A binder for this site on a Burkholderia NUDIX hydrolase faces a mixed chemical problem. The surface is made largely of loops, where charged side chains, hydroxyl groups and exposed backbone lie among small hydrophobic patches, and any polar group that the binder covers needs a replacement for the water it loses. All structures and binding effects here are computed rather than measured, and may be mistaken.

Target sequence: MCPRLNSAGITERATTICRSQESVLLVARTASRWTLPGGIIKSDESPAEAASRELEEETGLIGLKLTYAFQFIGPSKLHYIFVTDVPTQSDLRPGKEISLCQWFRYVDVQSLPTGTPTPKIVDRLYNHSCANATDSLAIGV

Starting minibinder, 76 residues: SMSLFERFRNHMMRFLGMSEEEAAALARELIEAMSPEEKAPLAYFLEGEDDDPNSPDDRISAQAKVDYLKEKKAQQ

In the starting model, Tyr44 and Phe45 of binder helix 3 rest against target Pro75 and Ser76. An acidic binder loop, Glu49 to Asp52, reaches target Arg29, Ser32, Lys77 and Thr116, and binder helix 4 lies along the target's N-terminal stretch and Ile40. Each mutant is made from the best binder so far, called the parent, and compared with it.

N54D leaves predicted binding about the same. This binder loop position only grazes target Arg29, whether as asparagine or aspartate, and the added charge forms no salt bridge with it. The starting design remains the parent.

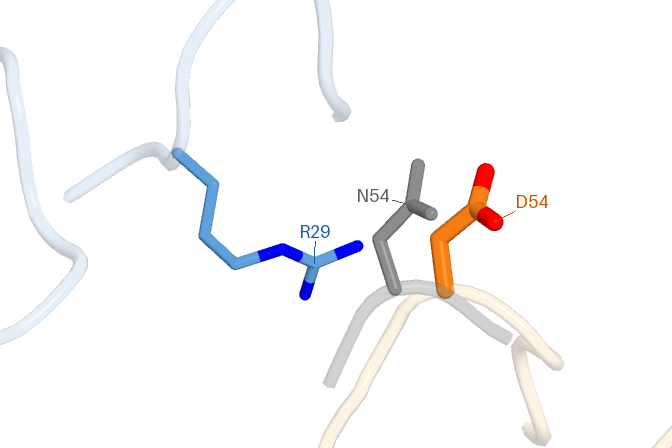
N54D beside target Arg29, with the old side chain gray, the new one orange and the target blue. Throughout, dashed lines are the polar contacts of just the one model drawn; only those that persist from model to model count as bonds in the text.

E47Q, S55D and K65Y together are favored by the calculation. In the binder loop, Asp55 forms a salt bridge with target Arg29, which serine hardly reached. On helix 4, Tyr65 trades the lysine's hydrogen bond to the target Ala8 backbone for packing against target Gly9 and Ile10. Binder Gln47 merely brushes target Pro75. The salt bridge and the ring packing are both plausible sources of the gain, and all three substitutions pass into the new parent.

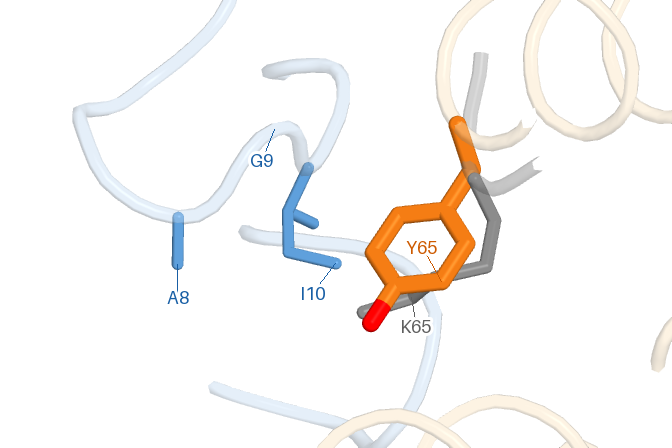
K65Y with target Ala8, Gly9 and Ile10.

Q47W with D50H is predicted to weaken binding. Binder Asp50 pairs with target Lys77, lies against Thr116 and Pro117, and hydrogen-bonds through its backbone to Arg33. Histidine keeps only a faint touch on target Arg33 and Thr116, while binder Trp47 finds no steady partner. Losing an acid between basic residues is the likelier cost.

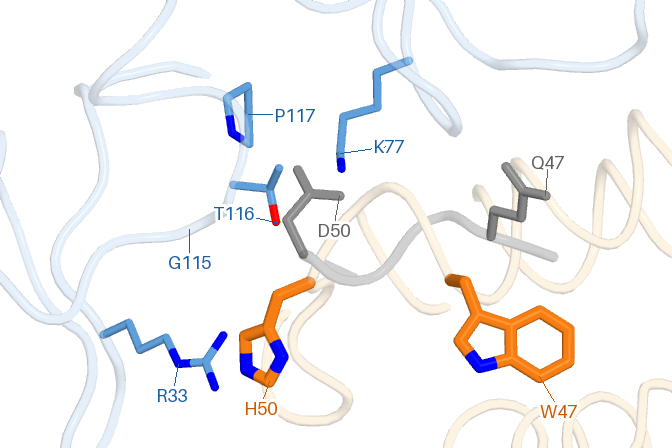
D50H and Q47W with target Arg33, Lys77, Thr116 and Pro117.

The Y44F, D50S mutant is less likely to bind, by the model. Binder Phe44 leaves target Pro75 for a broader patch that includes Ile10, Ile73 and Ile139, but binder Ser50 holds none of the aspartate's contacts. The extra hydrophobic packing may fail to repay the lost salt bridge, although the two effects cannot be separated.

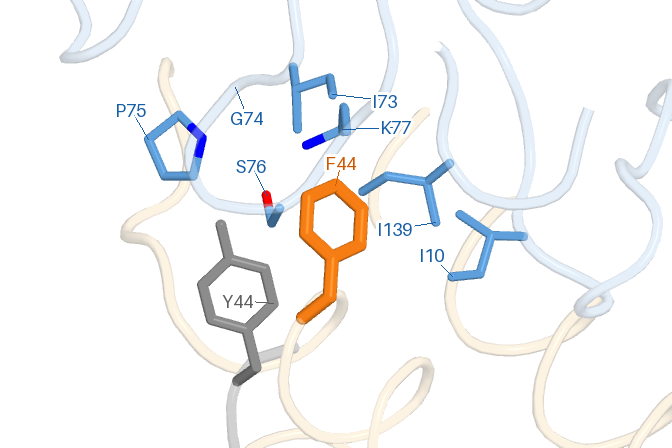
Y44F among target Ile10, Ile73, Pro75, Ser76, Lys77 and Ile139.

The calculation disfavors A25R, Y65K and D67N in combination. Binder positions 25 and 67 have no steady target contact before or after. Lys65 returns to the backbone of target Ala8 and gives up the packing on Gly9 and Ile10, which suggests that the tyrosine contributed to the earlier gain.

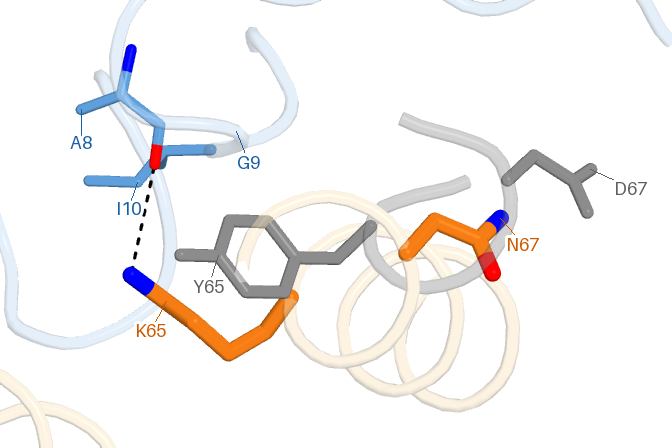
Y65K and D67N with target Ala8, Gly9 and Ile10.

Q47F with Y68S is predicted to weaken binding greatly. On binder helix 4, Tyr68 covers target Ala8 and Gly9, small residues that let a flat ring approach the backbone. Serine scarcely reaches them, and binder Phe47 makes no lasting contact. Binder Phe45 also loses target Ile10, so thinner cover over this target loop probably contributes.

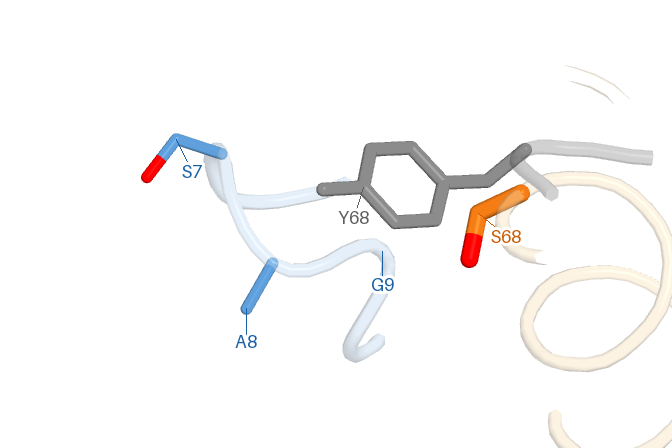
Y68S beside target Ser7, Ala8 and Gly9.

Y44Q, D50G and D58P give a mutant that is far less likely to bind, by the model. It cannot be placed reliably, so only the old contacts offer clues. Binder Tyr44 lay against target Pro75, both aspartates paired with target Lys77, and Asp58 also paired with target Arg13. Those charges are gone, and proline may also disturb helix 4.

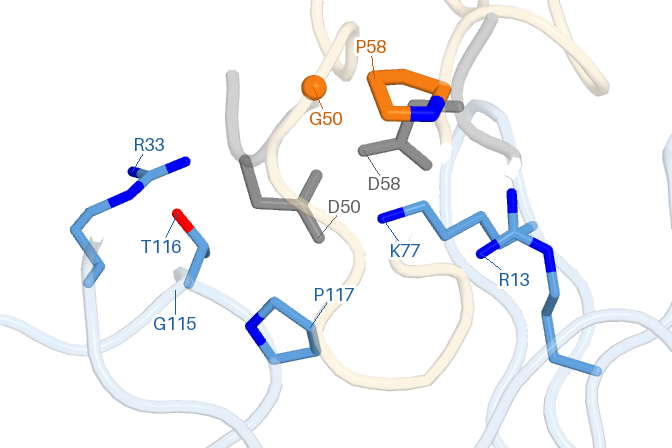
D50G and D58P laid onto the parent's pose, with target Arg13, Arg33 and Lys77.

D55E, S61A and A64N are jointly disfavored by the calculation. Binder Glu55 keeps the charge yet loses the salt bridge to target Arg29, hinting that length matters here. Binder Ala61 drops the serine's hydrogen bonds to target Thr11 and Arg13 and touches Lys77, while binder Asn64 swaps packing on target Leu5 for a hydrogen bond to Thr11. Any of these could account for the decline.

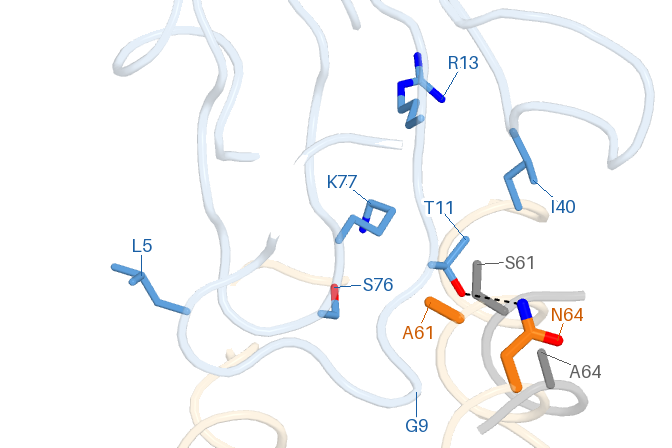
S61A and A64N with target Leu5, Thr11, Arg13 and Lys77.

Y65L alone is predicted to weaken binding sharply. Leucine still meets target Gly9 but misses Ile10, and along the same binder helix Ile60 and Ala64 lose target Pro3 and Leu5, respectively. Hydrophobicity alone appears insufficient at position 65, where the reach of tyrosine may help seat the whole helix.

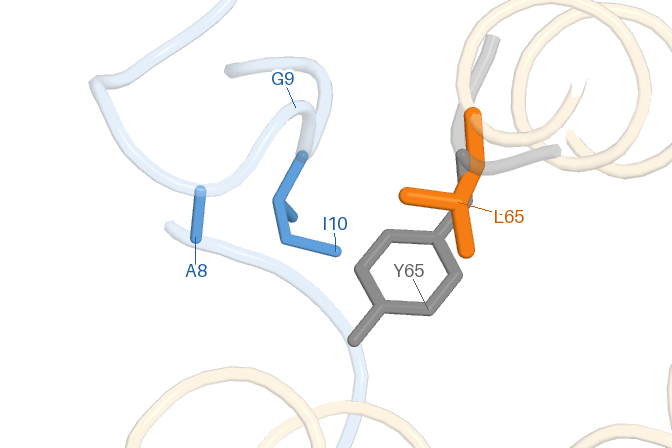
Y65L with target Ala8, Gly9 and Ile10.

Q47L makes no appreciable difference to the calculation. Leucine on binder helix 3 settles against target Pro75, which glutamine only skimmed. This added contact seems to be worth little, and the parent keeps Gln47.

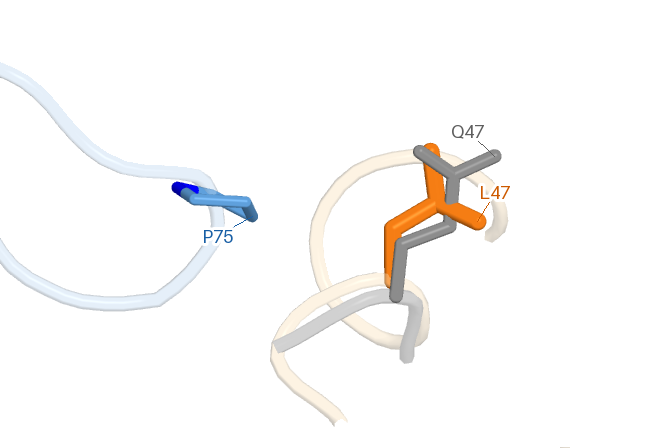
Q47L beside target Pro75.

With P41A, the binder is about as likely to bind as the parent, by the model. Neither residue at this helix 3 position steadily contacts the target. Elsewhere, binder Tyr68 gains a hydrogen bond to the target Ser7 backbone and binder Ala64 loses target Leu5. The substitution is not kept.

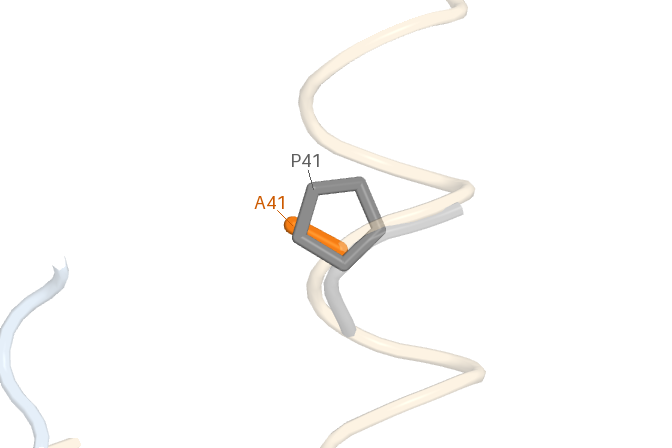
P41A, with no target residue close enough to draw.

D52M with Y65F is strongly disfavored by the calculation. Binder Met52 exchanges a hydrogen bond to target Ser32 for packing on Arg33 and Gly115. Binder Phe65, like leucine before it, retains target Gly9 but not Ile10, and the binder shifts on the target. The tyrosine hydroxyl may matter, but the loop substitution could equally cause the shift.

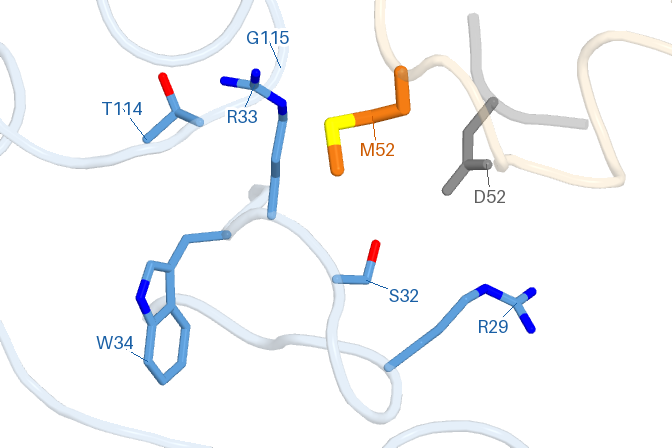
D52M with target Arg29, Ser32, Arg33 and Gly115.

G48V, D55E and D57F make binding far less likely, by the model, and no dependable placement emerges. In the parent, Gly48 sits near target Pro75 and Ser76, Asp55 pairs with target Arg29, and Asp57 hydrogen-bonds to the target Ile40 backbone. Valine may restrict the loop, glutamate may again miss the arginine, and a phenyl ring cannot replace that hydrogen bond.

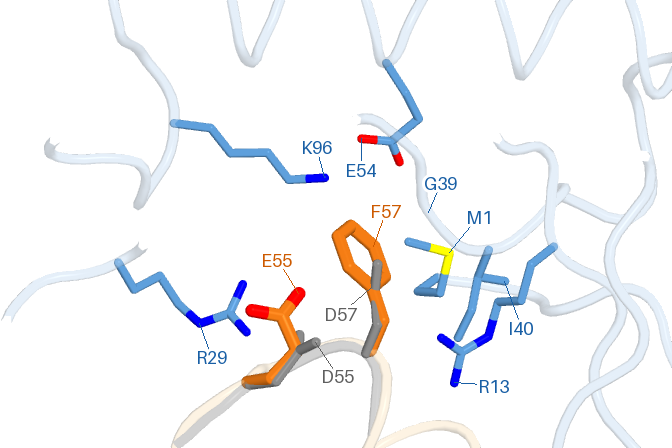
D57F and D55E laid onto the parent's pose, with target Arg13, Arg29 and Ile40.

E49D is predicted to strengthen binding. In the parent's loop, Glu49 only grazes target Arg33. Aspartate, shorter by one methylene, tucks against target Gly115 and Thr116, hydrogen-bonds to both the backbone and side chain of that threonine, and uses its own backbone to bond to target Arg33. Binder Asp50 cedes its packing on Thr116. The shorter acid apparently fits this polar niche better, and the mutant becomes the parent.

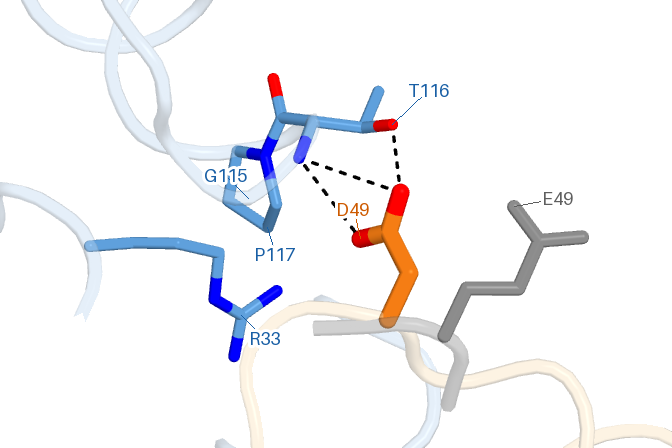
E49D with target Arg33, Gly115, Thr116 and Pro117.

The calculation disfavors P41V. Binder position 41 still has no steady target partner, so the contacts do not explain the result. Valine's branched side chain may suit this part of helix 3 less well than proline or alanine.

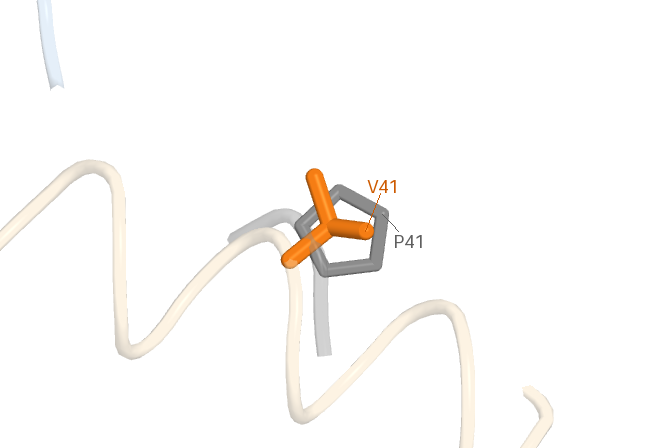
P41V, with no target residue within drawing distance.

The H11Y, S61A mutant is more likely to bind, by the model. Position 11, on binder helix 1, makes no steady target contact as either residue. Binder Ala61 stays against target Thr11 while shedding the serine's hydrogen bonds to Thr11 and Arg13. Alanine's preference for helices and its lower cost of burial could help, but it also appeared in a disfavored mutant and is never tested alone. Both substitutions are carried forward.

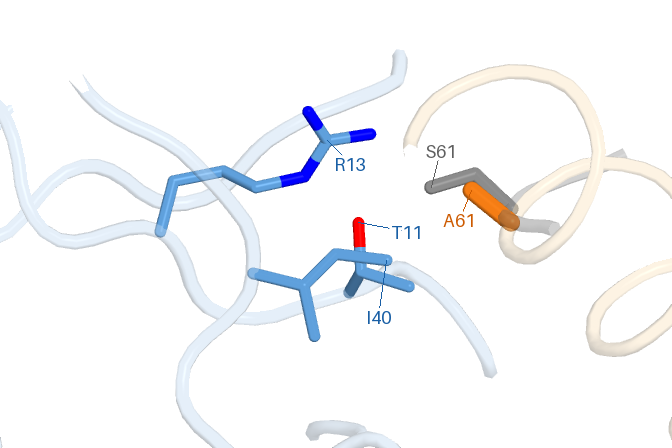
S61A with target Thr11, Arg13 and Ile40.

F45M, D57E and A61S together are predicted to weaken binding markedly. Binder Met45 loses target Ile10 and lies against Pro75 and Ser76. Binder Glu57 keeps a salt bridge to target Lys96, but loses the hydrogen bond to the Ile40 backbone and now sits near target Glu58 as well as Glu54, where repulsion is likely. Binder Ser61 regains its hydrogen bonds, while Asp49 loses much of its hold on target Gly115 and Thr116.

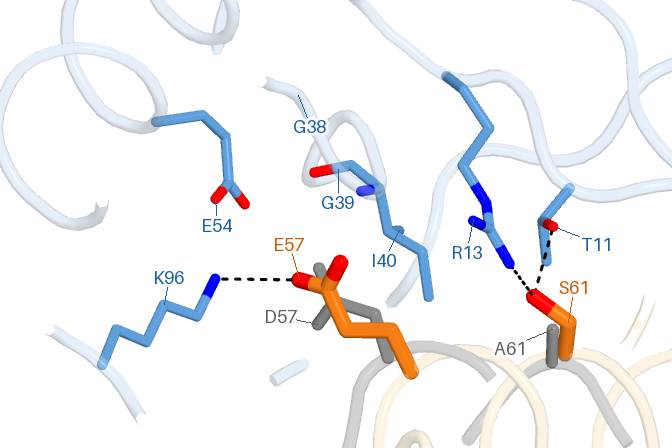
D57E and A61S with target Thr11, Arg13, Ile40, Glu54 and Lys96.

D51M, N54E and D57I are heavily disfavored by the calculation. Binder Met51 still touches target Ser76 and Lys77, without the aspartate's hydrogen bond or salt bridge. Binder Ile57 likewise touches target Ile40 but forfeits the bond to its backbone and the pairing with Lys96. Binder Glu54 stays peripheral, near target Arg29. Nonpolar contact seems a poor substitute for these polar interactions.

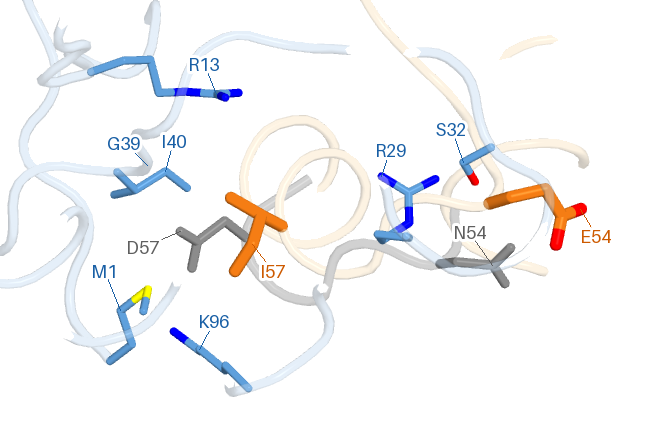
D57I and N54E with target Arg29, Ser32, Ile40 and Lys96.

A61Y makes the binder far less likely to bind, by the model. Alanine touched only target Thr11, whereas tyrosine also reaches Ile40 and Lys77 and hydrogen-bonds to the target backbone at Glu12 and Ile40. However, binder Phe45, Asp58 and Ile60 lose target Ile10, Arg13 and Met1, respectively. The large ring probably crowds the interface, gaining its contacts at the expense of others.

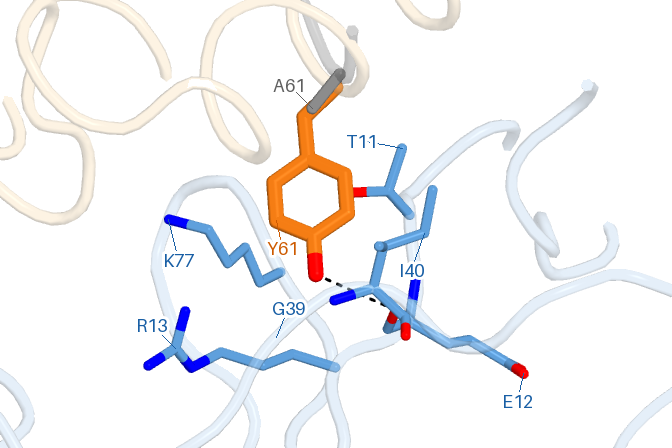
A61Y with target Thr11, Glu12, Arg13, Ile40 and Lys77.

The best design overall carries H11Y, E47Q, E49D, S55D, S61A and K65Y. The calculation favors it by a wide margin over the start and models its interface with confidence.

Final sequence: SMSLFERFRNYMMRFLGMSEEEAAALARELIEAMSPEEKAPLAYFLQGDDDDPNDPDDRIAAQAYVDYLKEKKAQQ

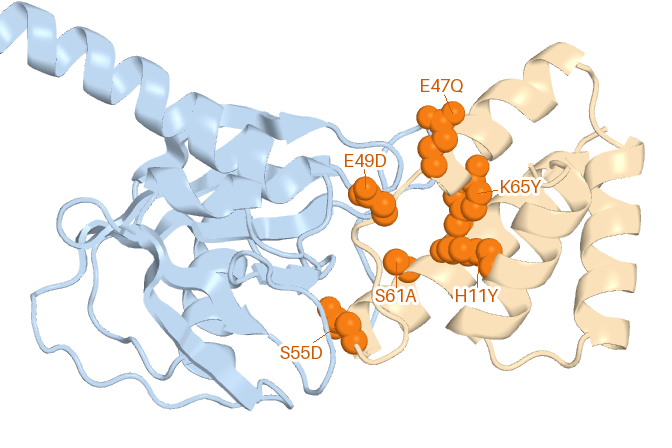
The final complex, with the target pale blue, the binder pale orange and side chains that differ from the start as orange spheres.

For this target, the predictions favor a binder with short acidic side chains across the loop and the start of helix 4. Binder Asp49 fits target Gly115 and Thr116, Asp50 and Asp51 engage target Lys77, Asp52 bonds to target Ser32, and Asp55 pairs with target Arg29. Binder Asp57 holds the target Ile40 backbone and Lys96, and Asp58 pairs with target Arg13 and Lys77. Only at position 49 is the preference for aspartate isolated; the others rest on combined substitutions.

The predictions also favor cover for the target's N-terminal stretch, from binder Tyr65 in particular, along with Tyr68, Phe45, Ile60 and Ala64, and a small residue at binder position 61. They show little to gain from the single substitutions tried at binder positions 41, 47 and 54. They argue against lengthening or neutralizing the interface aspartates, shrinking the helix 4 tyrosines, or putting bulk at position 61, even when it brings new contacts.